User: The target is a bacterial large polyvalent protein associated domain-containing protein.

Target sequence: MSADGKKKYKIRHAAQQVAQRVKEDYPQVKTEIDFETIEAGEDAYVWITVDTPDLIDDVRAAACNYAGDFWEAEDIFIVPRMR

Starting nanobody, numbered sequentially: QVQLQESGGGLVQAGGSLRLSCAASGGTSSLSVMAWFRQAPGKAREFAAGISLSDGSTDYEDSVKGRFTISRDNAKNTMYLQMNSLKPEDTAVYYCAAPTYDPPRYSRNEDAWAYWGKGTQVTVSS

Here is the predicted structure of the unmutated complex.
């Protein structure tokens, strides 16, 4: 597997882990992983649909915290997106 | 946990100037990126300016470019936004923001920023 293919595999795994951790703590949310609409320098979006508006700030903070593990440890920039 | 406190907002006439400050304290001792967002009445909160201290780069939303200058004093853990040539359209609550960790890239997306101050009101009268 090429170095580029290895990086893409790690990015997908990181996004899946962020989405999974969010759903474990907030079972009511829905998630979608997006590699296509990202901006330069971003590796993936985790779209998080929150039906309870009062939870959005808490979910965002949690998602940022989970994504931050991959920012620090892996240099992989997973970006949560709230909707 | 990072705590952010904005100050320096107020009422100013169009054409005037203000300097905002954002003091950072708490769990992260070396924030390397910070940003200012603003929320005008009835609008979404939008990116205004950002700074990366690792390479000194700055980023500005087009409508403030040339009028606003972001800077940071690492010794004081304080970010500044110098706002010159203020317009009524600049009226907003201004928020400083910081990430949980140093991201490998800079993002204008508000959802990438985990820590927020309470905001400081800037009102620009005609």

Model: All structures and binding outcomes here are computed predictions, not measurements.

User: What does T100R/Y106G/D111Y do in the binder's CDR3?

Model: Computed binding goes down sharply. Originally, Thr100 rests against the target's Asn65, Tyr106 grazes its Phe77, and Asp111 forms a salt bridge with its Arg60 while contacting its Arg81 and Met82. Tyrosine cannot keep that charge pairing, but the candidate has no reliable pose to reveal the cause.

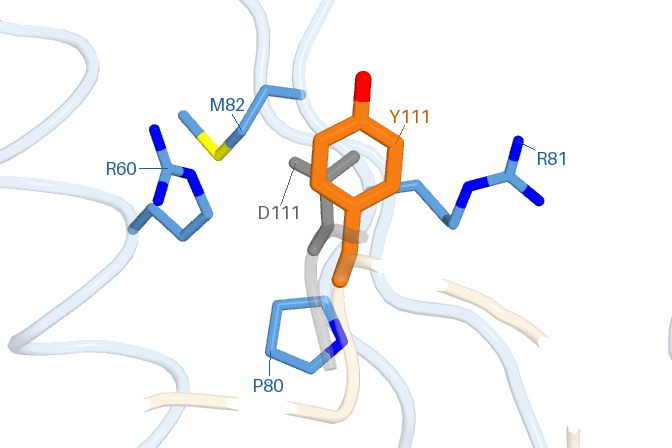
D111Y is shown near target Arg60, Arg81 and Met82, with the old side chain gray, the new one orange and target residues blue. Each close-up shows one of several predicted models, with close polar atoms joined by dashes; the text counts only contacts that most of the models share.

User: And T100E/D111L/A112V?

Model: This is expected to hurt badly. Leucine removes the binder's salt bridge at 111, and valine enlarges Ala112, which skims the target's Cys64, Trp71 and Val79. The pose is uncertain, so neither can be singled out.

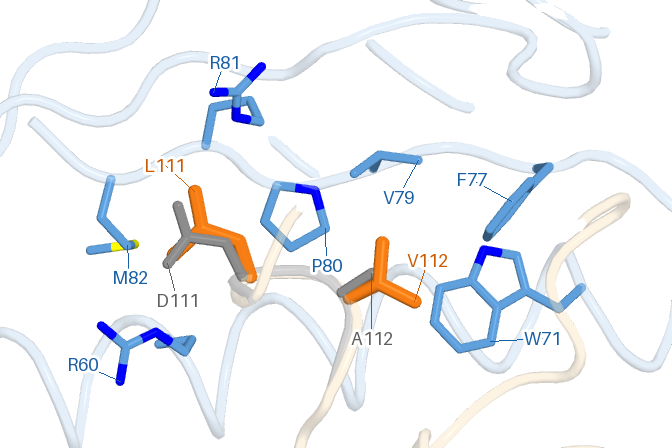
D111L and A112V are overlaid on the earlier pose near target Arg60, Trp71 and Val79.

User: How about Y101N/N109Q?

Model: The predicted effect is negative. The binder's Tyr101 lies against Gly68, Trp71 and Glu72 on a target helix, and its Asn109 hydrogen-bonds to target Arg81. Losing the broad aromatic ring may matter, though the new contacts cannot be resolved.

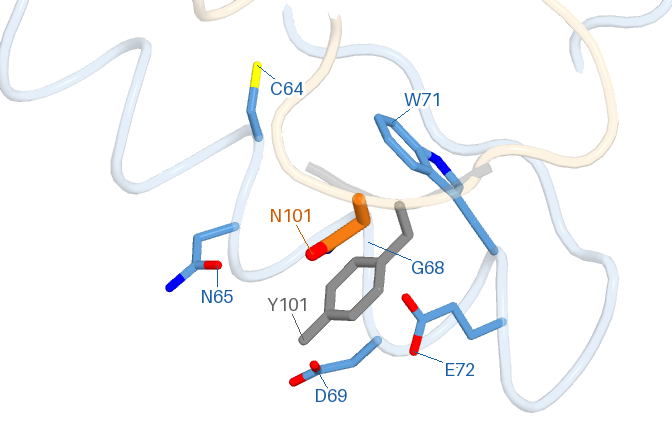
Y101N is shown near target Gly68, Trp71 and Glu72.

User: What about just T100R/D111Y?

Model: The pair is predicted to be very harmful, again without a dependable pose. The starting binder therefore tolerates these substitutions poorly even with Tyr106 intact.

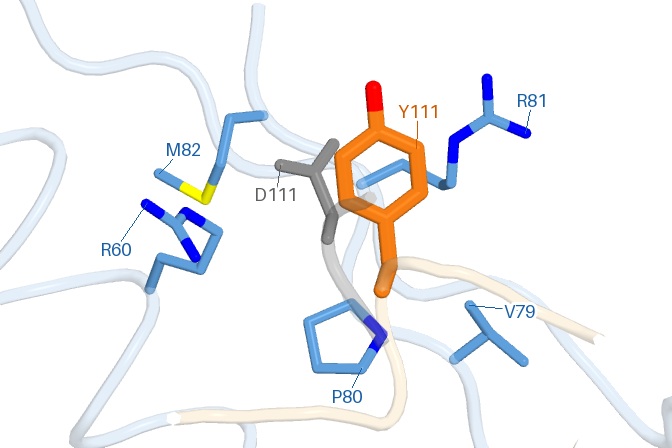
D111Y is shown near target Arg60, Val79 and Arg81.

User: What happens with P99S/Y106H/D111N?

Model: Computed binding rises greatly, making this the current lead. Ser99 gives up proline's faint contact with target Trp71, His106 settles against target Phe77, and Asn111 trades the salt bridge for contact with target Val79.

Elsewhere, the binder's Thr100 gains a hydrogen bond to target Asn65, its Ala112 nestles against target Trp71 and Phe77, and its framework Arg45 no longer sits near the like-charged target Arg60. Some contacts go, including binder Ser107's hydrogen bond to target Glu42. The loop seems to reseat, with no single substitution clearly responsible.

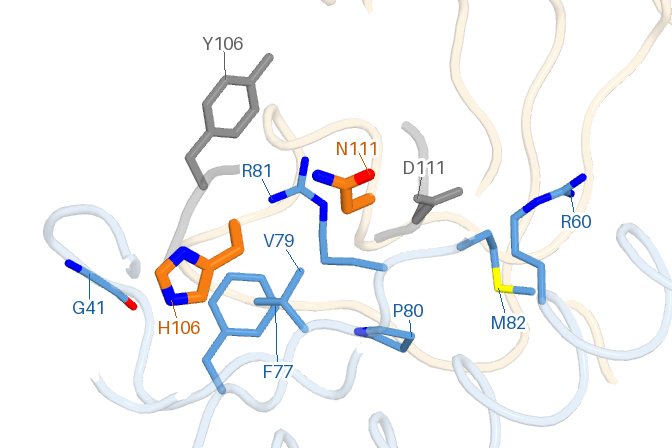
D111N and Y106H are shown near target Arg60, Phe77 and Val79.

User: Building on that, what does T100A/Y101E do?

Model: It is expected to hurt. Ala100 cannot keep threonine's hydrogen bond to target Asn65. Glu101 still touches the target's Gly68 and Trp71, but brings a negative charge beside its Asp69 and Glu72, which probably repel it.

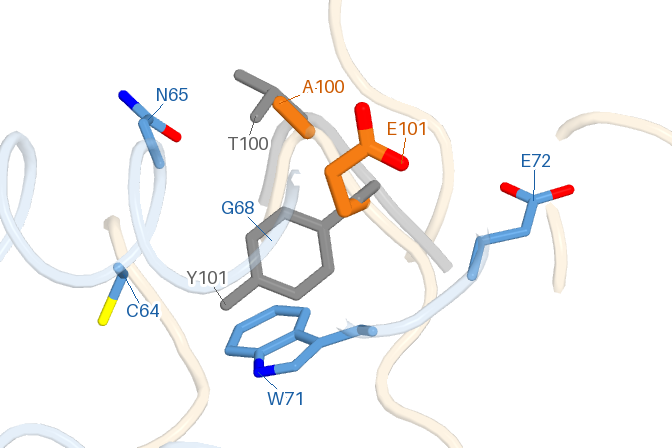
Y101E and T100A are shown near target Asn65, Trp71 and Glu72.

User: And N109R/A114Y?

Model: The predicted effect is strongly negative. In the current lead, Asn109 hydrogen-bonds to the target's Glu42 and touches its Phe77, while Ala114 sits against its helical Ala61. The bulkier replacements may not fit, but no trustworthy pose confirms this.

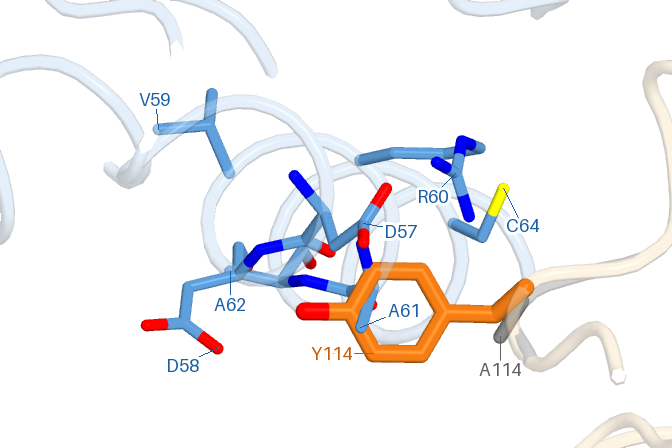
A114Y is overlaid on the earlier pose near target Arg60, Ala61 and Cys64.

User: What about H106G/W113Y?

Model: This is predicted to be helpful and becomes the current lead. Gly106 abandons histidine's contact with target Phe77, while Tyr113, like the tryptophan, only brushes target Arg60 and Cys64. The binder's Tyr101 gains contact with target Asp69, but the contacts hardly explain the improvement.

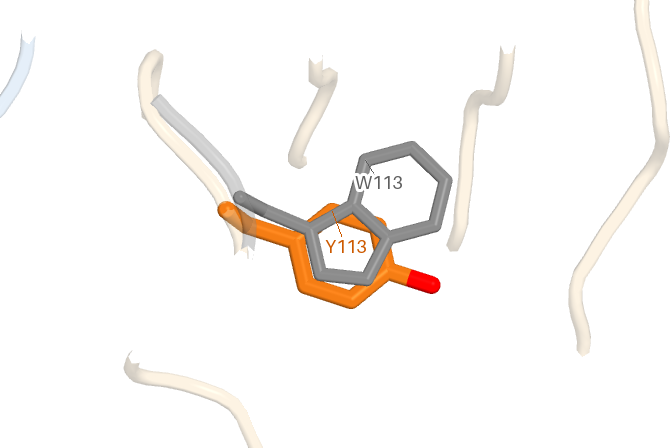
W113Y is shown with no target residue close enough to draw.

User: How does D102G/N111Y fare?

Model: Computed binding falls steeply. Gly102 makes a backbone hydrogen bond to target Trp71, which aspartate only grazed, and Tyr111 touches target Arg81 as asparagine does in the current lead. However, binder Tyr101 loses target Asp69, and binder Pro104 loses target Phe77. Glycine may loosen the loop, though its effect is not isolated.

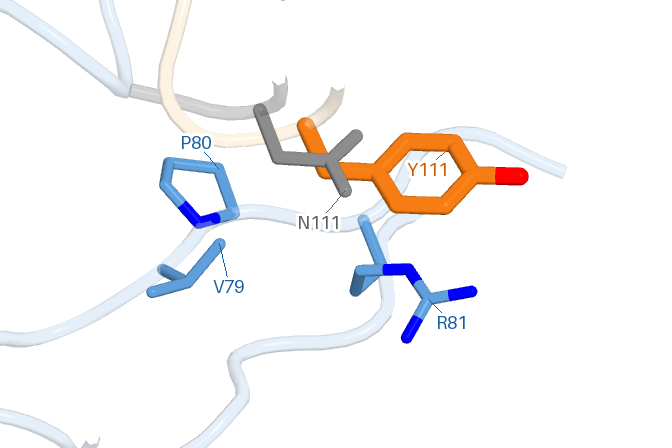
N111Y is shown near target Val79, Pro80 and Arg81.

User: And S99R/T100R/N111Y?

Model: The combination is predicted to be harmful. Tyr111 adds contact with target Val79 and a hydrogen bond to target Arg81, while Arg100 loses threonine's bond to target Asn65. Arg99 presses against target Trp71, which serine only skimmed, and the binder's Pro104 leaves both that tryptophan and target Phe77.

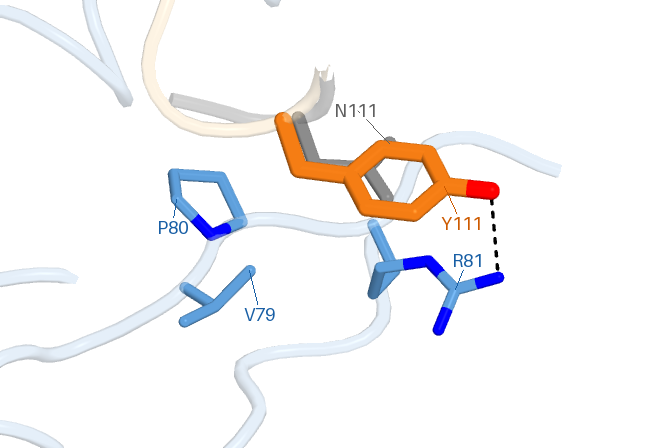
N111Y is shown beside target Val79, Pro80 and Arg81.

User: What about T100R/N111Y?

Model: Computed binding goes up, giving a new current lead. Tyr111 again lies along Val79 and Arg81 on the target's strand, hydrogen-bonding to the arginine. Arg100 only brushes target Asn65, but binder Ala114 gains a backbone hydrogen bond to target Arg60, and binder Pro104 keeps its contacts.

This differs from the previous candidate only by retaining Ser99, which isolates S99R as the liability there. Arg100 with Tyr111 was also predicted to hurt the starting binder, so their value depends on the surrounding loop.

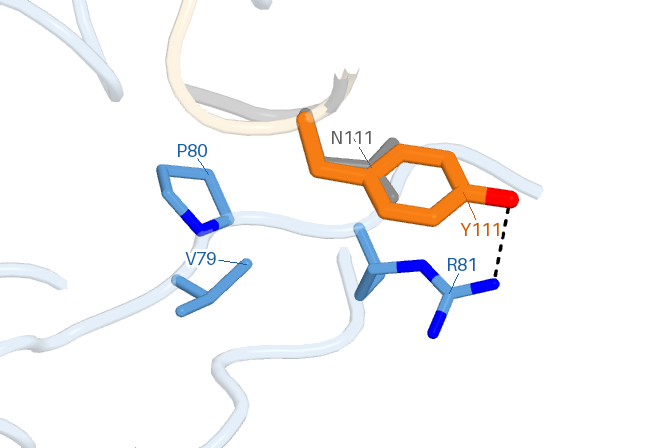
N111Y is shown alongside target Val79, Pro80 and Arg81.

User: What does S99R/R108Y do?

Model: It is expected to hurt considerably. Binder position 108 makes no lasting target contact with either side chain. Arg99 leans on target Trp71, while binder Pro103 loses target Phe77 and binder Pro104 loses both aromatics. New hydrogen bonds elsewhere do not compensate, suggesting that arginine displaces a more valuable fit.

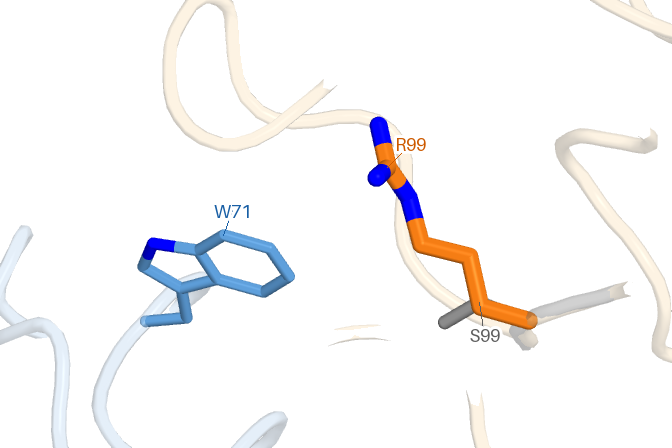
S99R is shown near target Trp71.

User: And S30G/S99R?

Model: The predicted effect is heavily negative. Position 30, in CDR1, stays clear of the target before and after. Arg99 meets target Trp71 and the same binder proline contacts vanish, supporting the idea that it crowds them out.

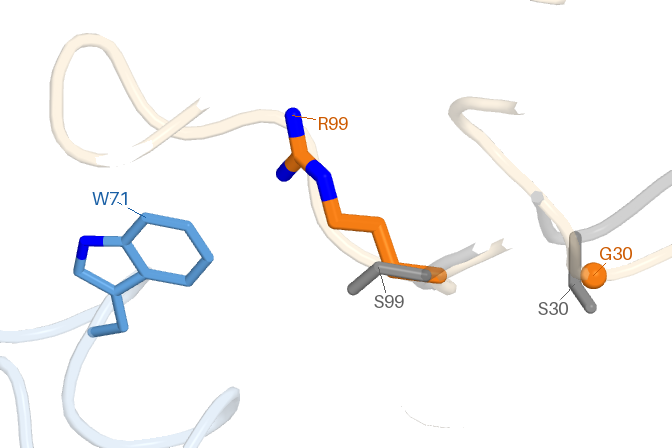
S99R and S30G are shown with target Trp71.

User: How about R100L/R105S/Y115A?

Model: Computed binding drops a long way, and the pose becomes unreliable. In the current lead, Arg100 has little contact, but Arg105 forms salt bridges with Asp43 and Asp75 in the target's loops and hydrogen-bonds to its Gly41 backbone. Binder Tyr115 touches target Ala61 and hydrogen-bonds to target Asn65. Serine and alanine presumably surrender these anchors.

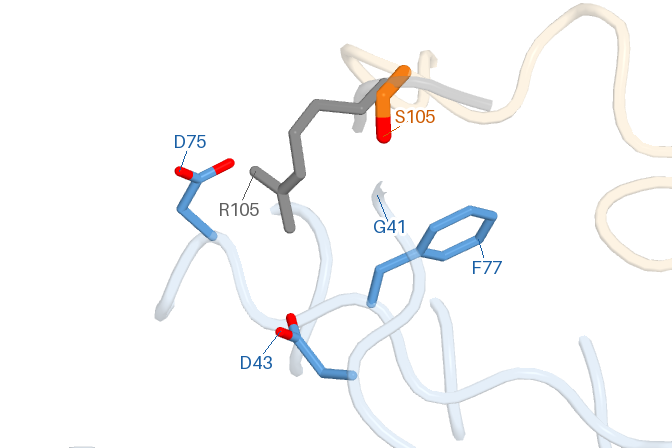
R105S is overlaid on the earlier pose near target Gly41, Asp43 and Asp75.

User: What happens with S52R/R108Y?

Model: This is predicted to be harmful. Position 52, in CDR2, has no persistent target contact either way, and Tyr108 gains only a glancing touch on target Ala40. The contacts do not account for the loss.

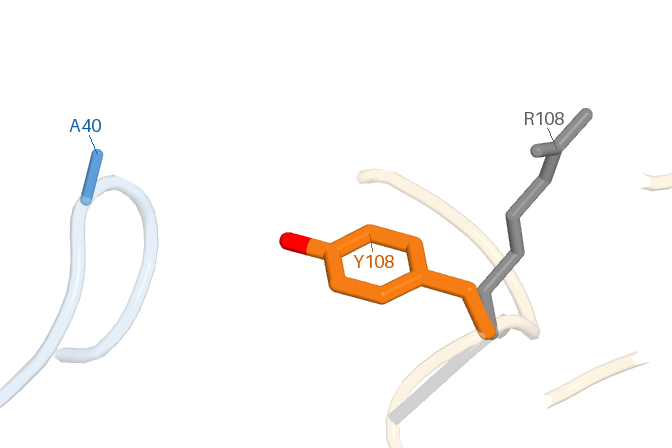
R108Y is shown near target Ala40.

User: And S52R/S107G?

Model: The pair is predicted to be harmless, with essentially no change, so the current lead stands. Neither position engages the target before or after. That hints, without proof, that R108Y caused the previous candidate's decline.

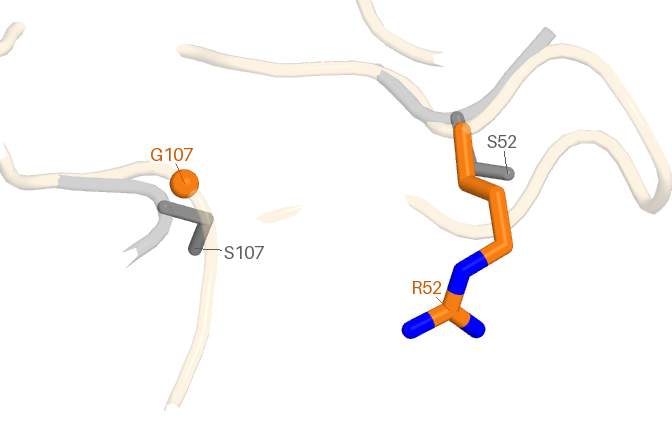
S52R and S107G are shown with no target residue close enough to draw.

User: Which design is best overall?

Model: The current lead, carrying P99S/T100R/Y106G/D111Y/W113Y relative to the start, has far better predicted binding and a confidently modelled interface.

Its sequence is: QVQLQESGGGLVQAGGSLRLSCAASGGTSSLSVMAWFRQAPGKAREFAAGISLSDGSTDYEDSVKGRFTISRDNAKNTMYLQMNSLKPEDTAVYYCAASRYDPPRGSRNEYAYAYWGKGTQVTVSS

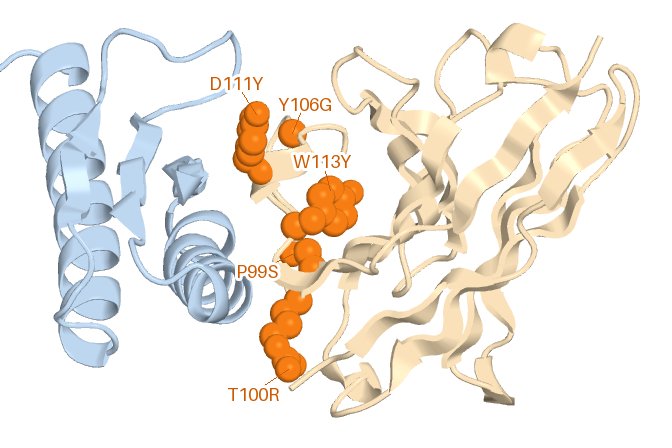
The whole final complex shows the target in pale blue, the binder in pale orange and side chains differing from the start as orange spheres.

User: What does this target want from a binder?

Model: The predictions favor a CDR3 that covers the target's Trp71 and Phe77 with compact, nonpolar residues, here Pro103, Pro104 and Ala112. Along the target helix, they favor tyrosines that combine surface contact with hydrogen bonding: binder Tyr101 bonds to target Asp69, and binder Tyr115 to target Asn65. A small binder Ala114 fits against target Ala61 and Cys64, while framework Trp116 rests on target Arg60.

The target's acidic loops suit a positive binder Arg105 between Asp43 and Asp75, and a neutral hydrogen-bond donor, binder Asn109, at Glu42. Tyrosine at binder position 111 suits the target's Val79 and Arg81, but only in a compatible loop, here one with Ser99, Arg100 and Tyr113.

The predictions argue most clearly against arginine at binder position 99. With less certainty, since these substitutions came in groups, they also disfavor acidic or small residues at 101, glycine at 102, tyrosine at 108, extra bulk at 109 and 114, and trimming Arg105 or Tyr115.